# Nanobody design against a Halobacteriales LTD domain-containing protein

Target, an LTD domain-containing protein from Halobacteriales (possibly a single domain): MTVARLDAEDEVVVLRNAGGRPLDLDGYAVDFDDGQQYTFSRYVLNPGETVTLYTGRGDDAGAERYAGFFYPVINDAGDTVLVEDPSGRIVVAHQASAGTTTADG

Starting binder, a 120-residue nanobody: QVKLQQSGGGLVQPGGSLRLSCAASESVDGINARGWYRQAPGNQRELVATIFRKGRTYYADSVKGRFTISRDNAKNTVYLQMNNLEPGDTAVYYCNLDLSRRRHPLEEYWGQGTQVTVSS

Predicted starting complex, target first:
Amino acid sequence: MTVARLDAEDEVVVLRNAGGRPLDLDGYAVDFDDGQQYTFSRYVLNPGETVTLYTGRGDDAGAERYAGFFYPVINDAGDTVLVEDPSGRIVVAHQASAGTTTADG
Amino acid sequence: QVKLQQSGGGLVQPGGSLRLSCAASESVDGINARGWYRQAPGNQRELVATIFRKGRTYYADSVKGRFTISRDNAKNTVYLQMNNLEPGDTAVYYCNLDLSRRRHPLEEYWGQGTQVTVSS
């Protein structure tokens, strides 16, 4: 699994299954620098596919998920995004530099 | 059962200043963010300012340079200093605490609201 996009202006994280097997996201969690966390429900991500996580509010649809925060979460000055598996093990650590709004993946 | 008590609103002339306070009834662990929101009649509630756990701040474009969010962790209190007020700042202002607990749903608390009126 990799971070395909981390964008503070759009408040979005895009995760890609870079592995060779389908990955069920149930219980995977995304952590942001200031302690905000989102935990996925069941969603199978096939090899090469992406899921889009918006930090704000909206209705989940297809490969899009909404964490439901009332405020911008991703730090414009840079953020370290962690992804944990259901047991709490860190499987991705992605650090973005300040000022970028493009995918860094 | 955390309760948020707001104070400091009122009537002020254009160009004036107010300071809003929002005190939590008890010390709360795990606060990710403290924020101020406002709602004018007929409008949706909008984010004004946020102060994050580690101290960084965010401001809506409409208030940048005029408003300052701050906190006193020892008093469980968040503040909004509002300078150079304009009639468009007239609204009910709400404070919010947002708690993130690992592997738990979002948990947030809202204050009761404080009226701010800017008029000549």

The starting site centres on two target loops, one carrying Asp34 and the other Phe70, Tyr71 and Pro72. The binder's CDR2 meets the acidic loop, while framework and CDR residues surround the aromatic one.

Nothing here is measured: all structures and outcomes are computed predictions. Numbering is sequential along each chain, not by an antibody scheme, and residues belong to the binder unless marked as the target's. Each step modifies the incumbent, the best design so far.

## Step 1

With Arg56 to Met, Arg102 to Tyr, Arg103 to Ile and Leu106 to Phe, predicted binding is far looser than the incumbent's. Arg56 forms a salt bridge with target Asp34 and a hydrogen bond to the backbone of target Val73. Methionine can replace neither, which may contribute, but the variant has no reliable pose and four replacements act together.

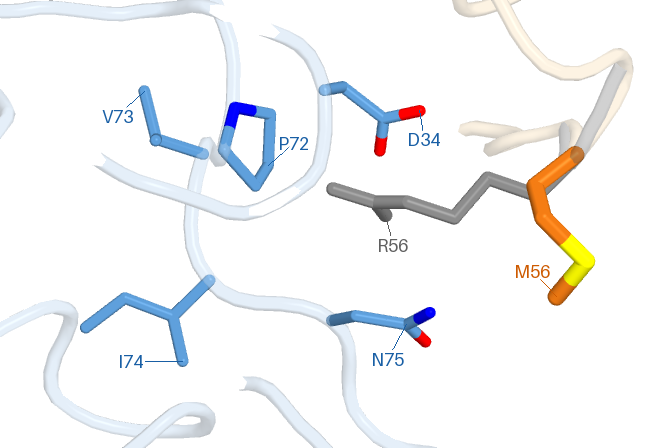
Arg56 to Met, overlaid on the earlier pose near target Asp34 and Val73, with the old side chain gray, the new orange and target residues blue. In every panel, a dashed line is a polar contact in that particular model; the description keeps to bonds found in a majority of the models.

## Step 2

Under Arg102 to Tyr alone, modelled binding is far worse. This CDR3 arginine only grazes target Gln37, and the variant cannot be placed with confidence, so the contacts do not explain the loss.

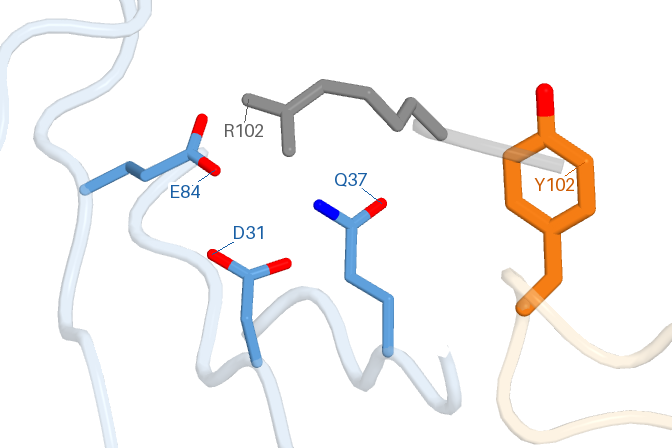
Arg102 to Tyr, overlaid on the earlier pose near target Gln37 and Glu84.

## Step 3

For Phe52 to Leu with Leu106 to Glu, computed binding strength seems lower than the incumbent's. Phe52 rests against target Asp34 and Tyr71, and Leu106 against target Gly68 and Phe69. Both replacements reduce nonpolar surface, but without a dependable pose the cause stays open.

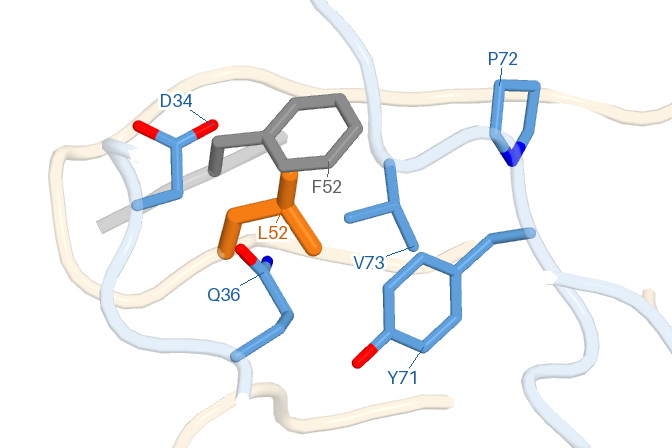
Phe52 to Leu beside target Asp34 and Tyr71.

## Step 4

Combining Arg53 to His, Arg102 to Leu, Arg103 to Gln and Glu108 to Ala is predicted to destabilize the complex greatly. The three arginines touch the target only lightly, while Glu108 lies against target Phe70. Removing so much positive charge near acidic target residues may hurt, though the variant's placement is uncertain.

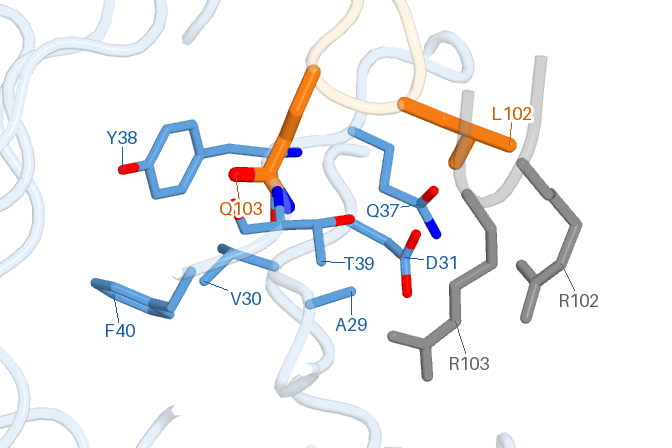
Arg103 to Gln and Arg102 to Leu, overlaid on the earlier pose near target Gln37 and Thr39.

## Step 5

With Phe52 to Leu, Asp98 to Ala, Ser100 to Gln and Glu108 to Asn, affinity is estimated to be higher than the incumbent's, and all four carry forward.

Where Ser100 only brushes the target, the longer Gln100 lies against target Gln37 and hydrogen-bonds to its backbone. Leu52 and Asn108 keep their predecessors' partners. Ala98 gives up a hydrogen bond to target Tyr71, while framework Tyr37 gains one to the backbone of target Phe70. The new backbone bonds may outweigh the loss, but no replacement is isolated.

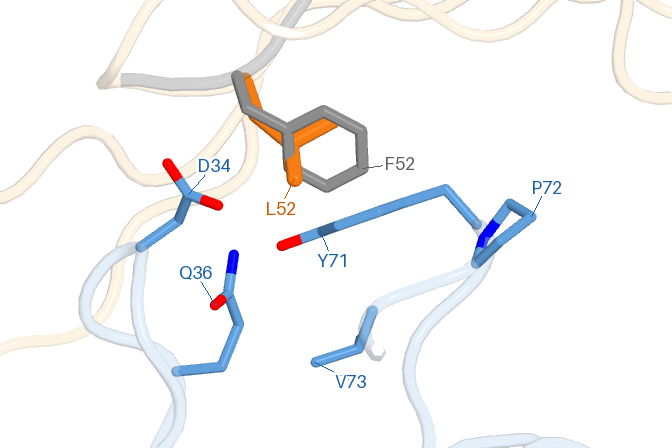
Phe52 to Leu among target Asp34, Gln36 and Tyr71.

## Step 6

With Tyr58 to Val and Arg102 to Thr, the binder is expected to hold far more loosely than the incumbent. Tyr58 sits against target Pro72, and Arg102 now forms a salt bridge with target Glu84. The shorter, branched side chains probably sacrifice both contacts, although no trustworthy pose confirms this.

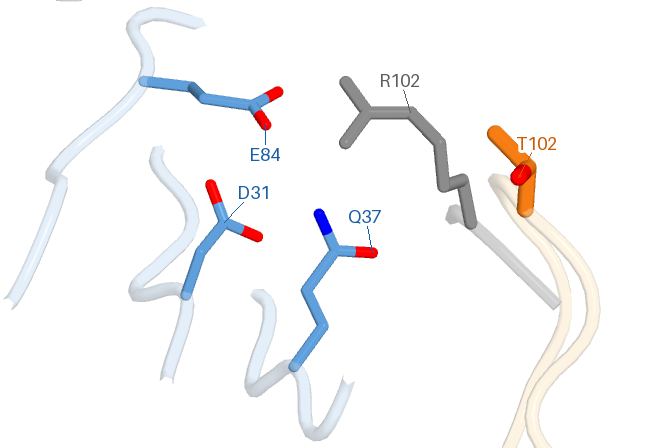
Arg102 to Thr, overlaid on the earlier pose near target Gln37 and Glu84.

## Step 7

Under Arg102 to Tyr, predicted binding is better, and the variant becomes the incumbent. Tyrosine trades the salt bridge for a hydrogen bond to target Glu84 and lays its ring against target Gln37 and Glu84, both in strands. The same replacement fares badly in step 2, suggesting that the step 5 changes position CDR3 to use the ring.

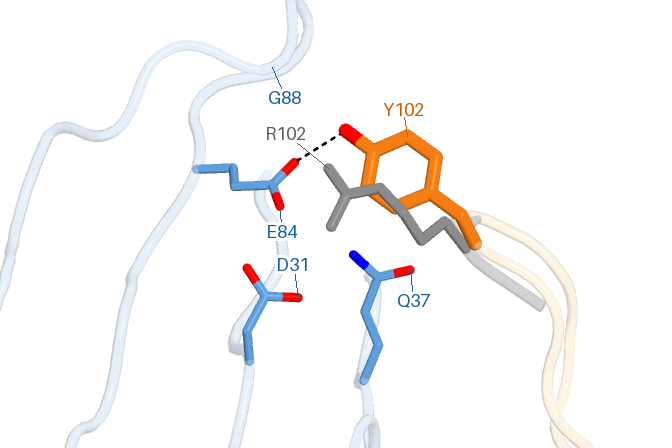
Arg102 to Tyr beside target Gln37 and Glu84.

## Step 8

For Thr50 to Ser, Leu52 to Gly, Tyr58 to Glu and Tyr102 to Trp, modelled binding strength seems far lower than the incumbent's. The first three trim side chains covering target Tyr71 and Pro72, and tryptophan lacks the hydroxyl suited to target Glu84. Any of these could matter, and the new contacts are unresolved.

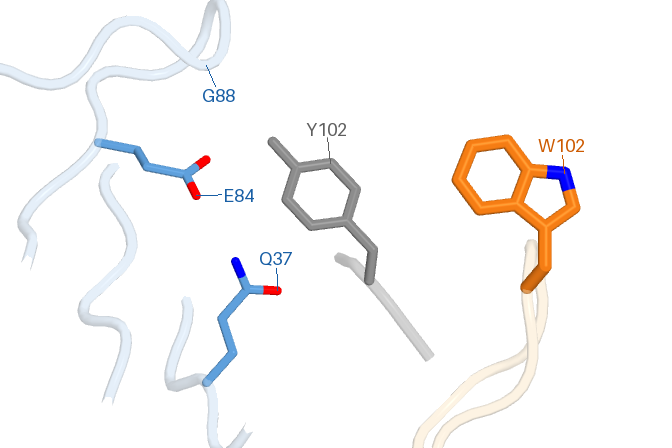
Tyr102 to Trp, overlaid on the earlier pose near target Gln37 and Glu84.

## Step 9

Pairing Leu52 to Met with Arg103 to Tyr strongly destabilizes the modelled complex. Met52 keeps leucine's partners. Arg103 by now forms a salt bridge with target Glu84 and hydrogen bonds to the backbone of target Gly27 and Asp85.

Tyr103 loses these and instead hydrogen-bonds to target Glu84, while Tyr102 loses its own bond there. Breaking this network is a plausible cause, though CDR2 also sheds contacts with target Asp33 and Asp34.

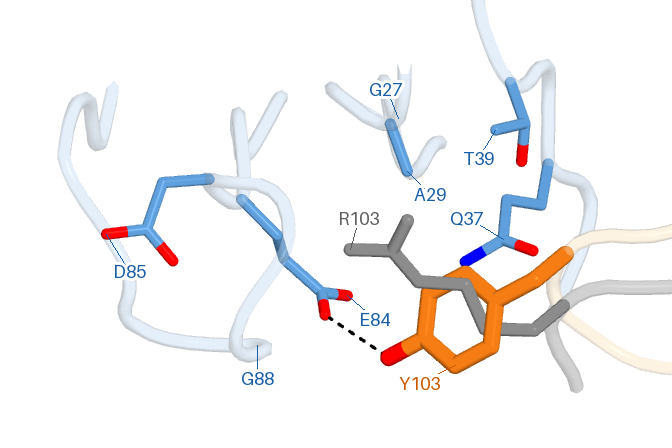
Arg103 to Tyr among target Gly27, Glu84 and Asp85.

## Step 10

The Arg53 to Gly variant's affinity is estimated to be lower than the incumbent's. Arg53 leans on target Asp34, whereas glycine makes no lasting contact, and neighbouring Lys54 loses its backbone hydrogen bond to that aspartate. Glycine's flexibility may also loosen CDR2.

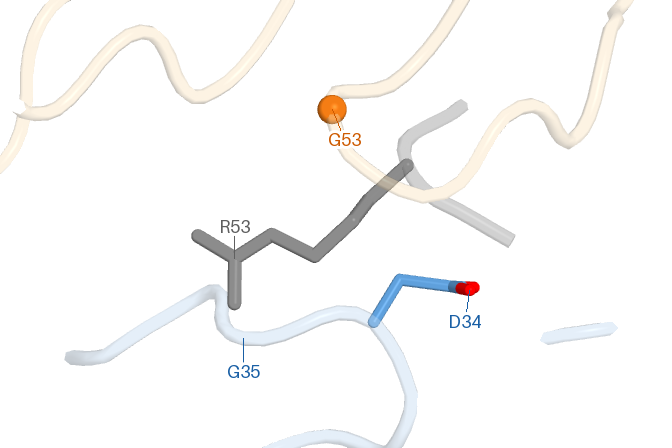
Arg53 to Gly beside target Asp34 and Gly35.

## Step 11

With Leu99 to Ile and Leu106 to Glu, predicted binding is far tighter than the incumbent's, and both carry forward. Glu106 keeps the contact with target Phe69 and adds packing and a hydrogen bond to target Tyr71, whose hydroxyl suits a carboxylate.

That is the more visible explanation, but position 99, which has no stable target contact before or after, could shape the loop. Glu106 also appears in the losing pair of step 3, so its surroundings may matter.

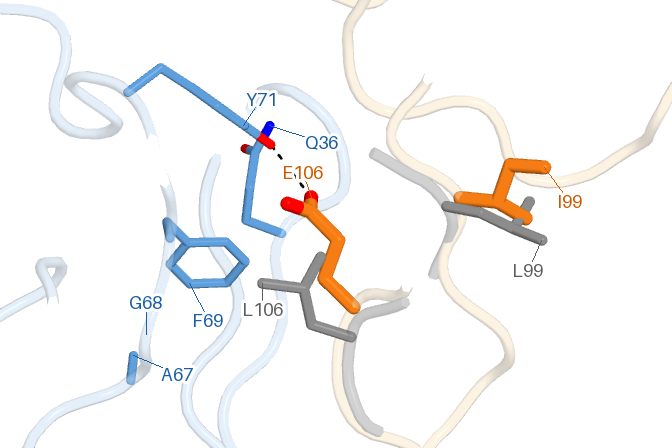
Leu106 to Glu and Leu99 to Ile, with target Phe69 and Tyr71.

## Step 12

Under Arg103 to Lys, computed binding is essentially unaffected, and arginine stays. Lysine loses the salt bridge with target Glu84 but keeps the bonds to the backbone of target Gly27 and Asp85, adding one to that of target Pro86. A long, positive hydrogen-bond donor appears sufficient.

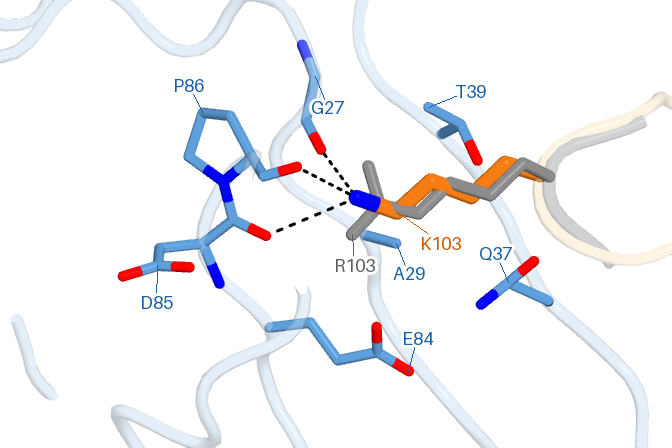
Arg103 to Lys among target Gly27, Glu84, Asp85 and Pro86.

## Step 13

Predicted binding strength for Leu52 to Trp seems lower than the incumbent's. Tryptophan retains leucine's partners and reaches target Pro72, bonding to its backbone, while Lys54 stops packing against target Asp34. The added contacts bring no benefit, perhaps because the large ring crowds CDR2.

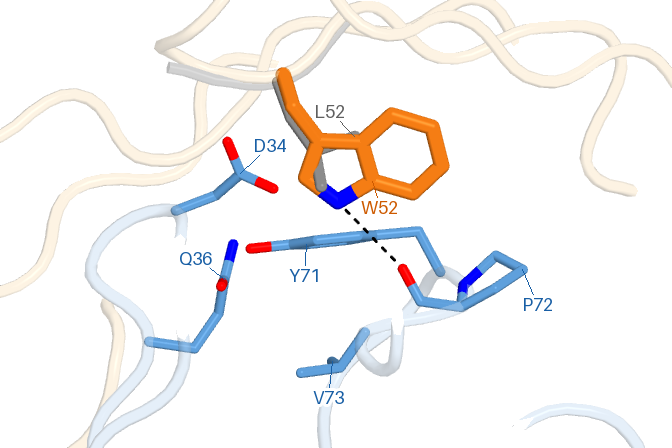
Leu52 to Trp beside target Asp34, Tyr71 and Pro72.

## Step 14

Leu52 to Phe with Arg53 to Ile leaves the complex's modelled stability about unchanged, and neither is kept. Phe52 adds contact with target Gln36, while Ile53 loses arginine's bond to the backbone of target Asp34 and scarcely reaches that residue. New packing elsewhere, including Ile31 against target Gly35, may compensate.

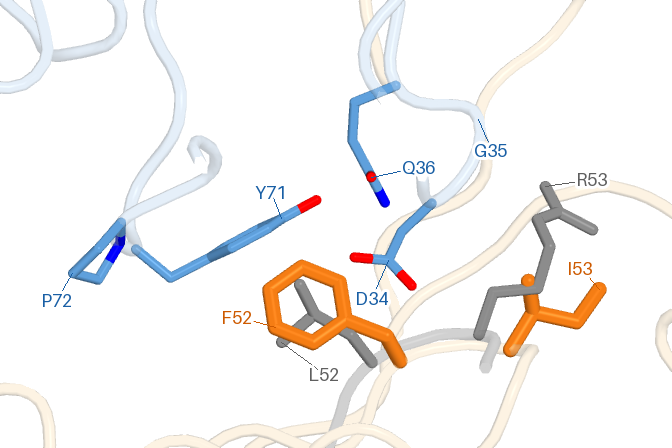
Leu52 to Phe and Arg53 to Ile near target Asp34, Gln36 and Tyr71.

## Step 15

For Leu52 to Phe alone, affinity is estimated to be close to the incumbent's, so leucine stays. Both side chains rest against target Asp34 and Tyr71. This reversal suggests that the gain in step 5 owes more to the other three replacements.

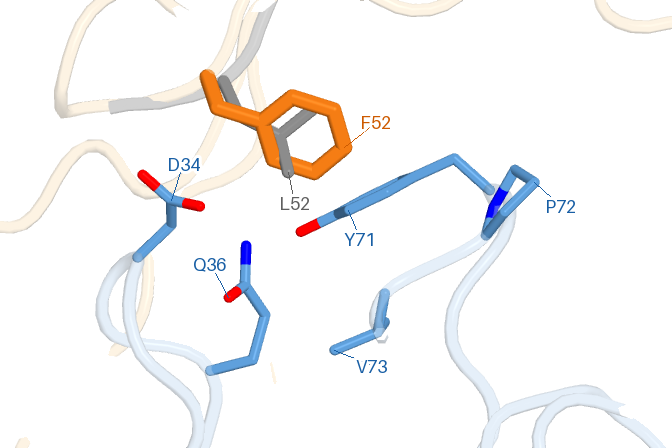
Leu52 to Phe beside target Asp34 and Tyr71.

## Step 16

With Asn32 to Asp, Leu52 to Ile, Tyr58 to Asn and Gln100 to Leu, expected binding is far looser than the incumbent's. Asn32 adjoins target Gly35 and Gln36, so aspartate would bring negative charge near the acidic loop. Asn58 removes the ring against target Pro72, and Leu100 has no side-chain group to bond with target Gln37. These remain possible causes, since no reliable pose emerges.

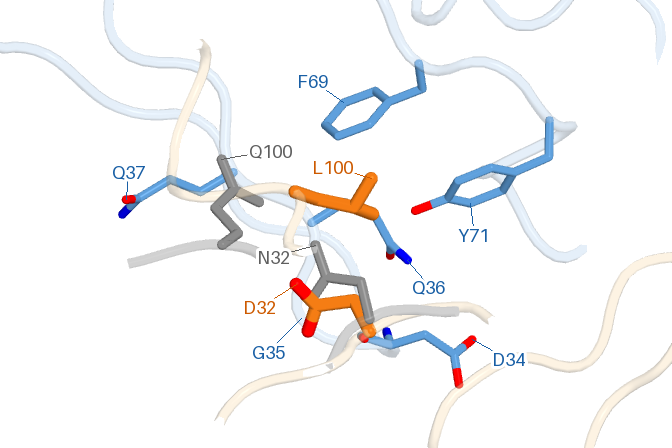
Gln100 to Leu and Asn32 to Asp, overlaid on the earlier pose near target Gly35, Gln36 and Gln37.

## The final design

The best design comes from step 11. It has a confidently modelled interface and is predicted to bind far better than the start. It carries Phe52 to Leu, Asp98 to Ala, Leu99 to Ile, Ser100 to Gln, Arg102 to Tyr, Leu106 to Glu and Glu108 to Asn.

Final sequence: QVKLQQSGGGLVQPGGSLRLSCAASESVDGINARGWYRQAPGNQRELVATILRKGRTYYADSVKGRFTISRDNAKNTVYLQMNNLEPGDTAVYYCNLAIQRYRHPEENYWGQGTQVTVSS

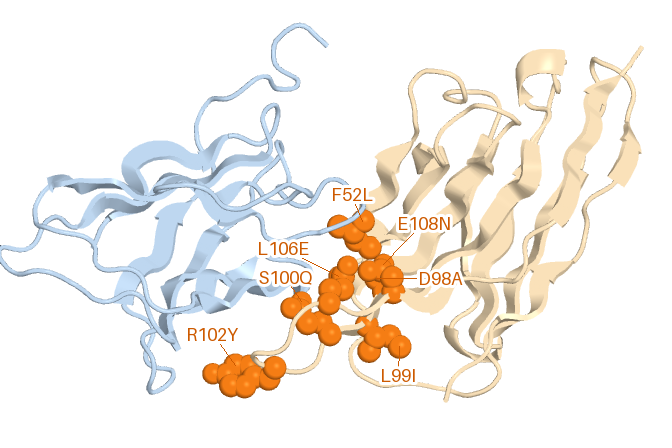
The whole final complex, with the target pale blue, the binder pale orange and side chains that differ from the start as orange spheres.

## What this target wants from a binder

At the target's aromatic loop, the predictions favor broad packing with a few hydrogen bonds. Tyr37, Asn108 and Trp110 meet target Phe70, while Ala33, Leu47 and Thr50 cover target Tyr71, with Glu106 as its polar partner. Position 52 takes leucine or phenylalanine, and Tyr58 covers target Pro72.

Around target Asp34, they favor the positive, hydrogen-bonding set of Arg53, Lys54 and Arg56. Along the target's strands, they favor Gln100 bonding to the backbone of target Gln37, arginine or lysine at 103, and Tyr102 against target Glu84 once the step 5 replacements are present.

They disfavor tryptophan at 52 and glycine at 53. Replacing Arg56 or Tyr58, or removing the charge at 103, also looks risky, though those changes appear only alongside others.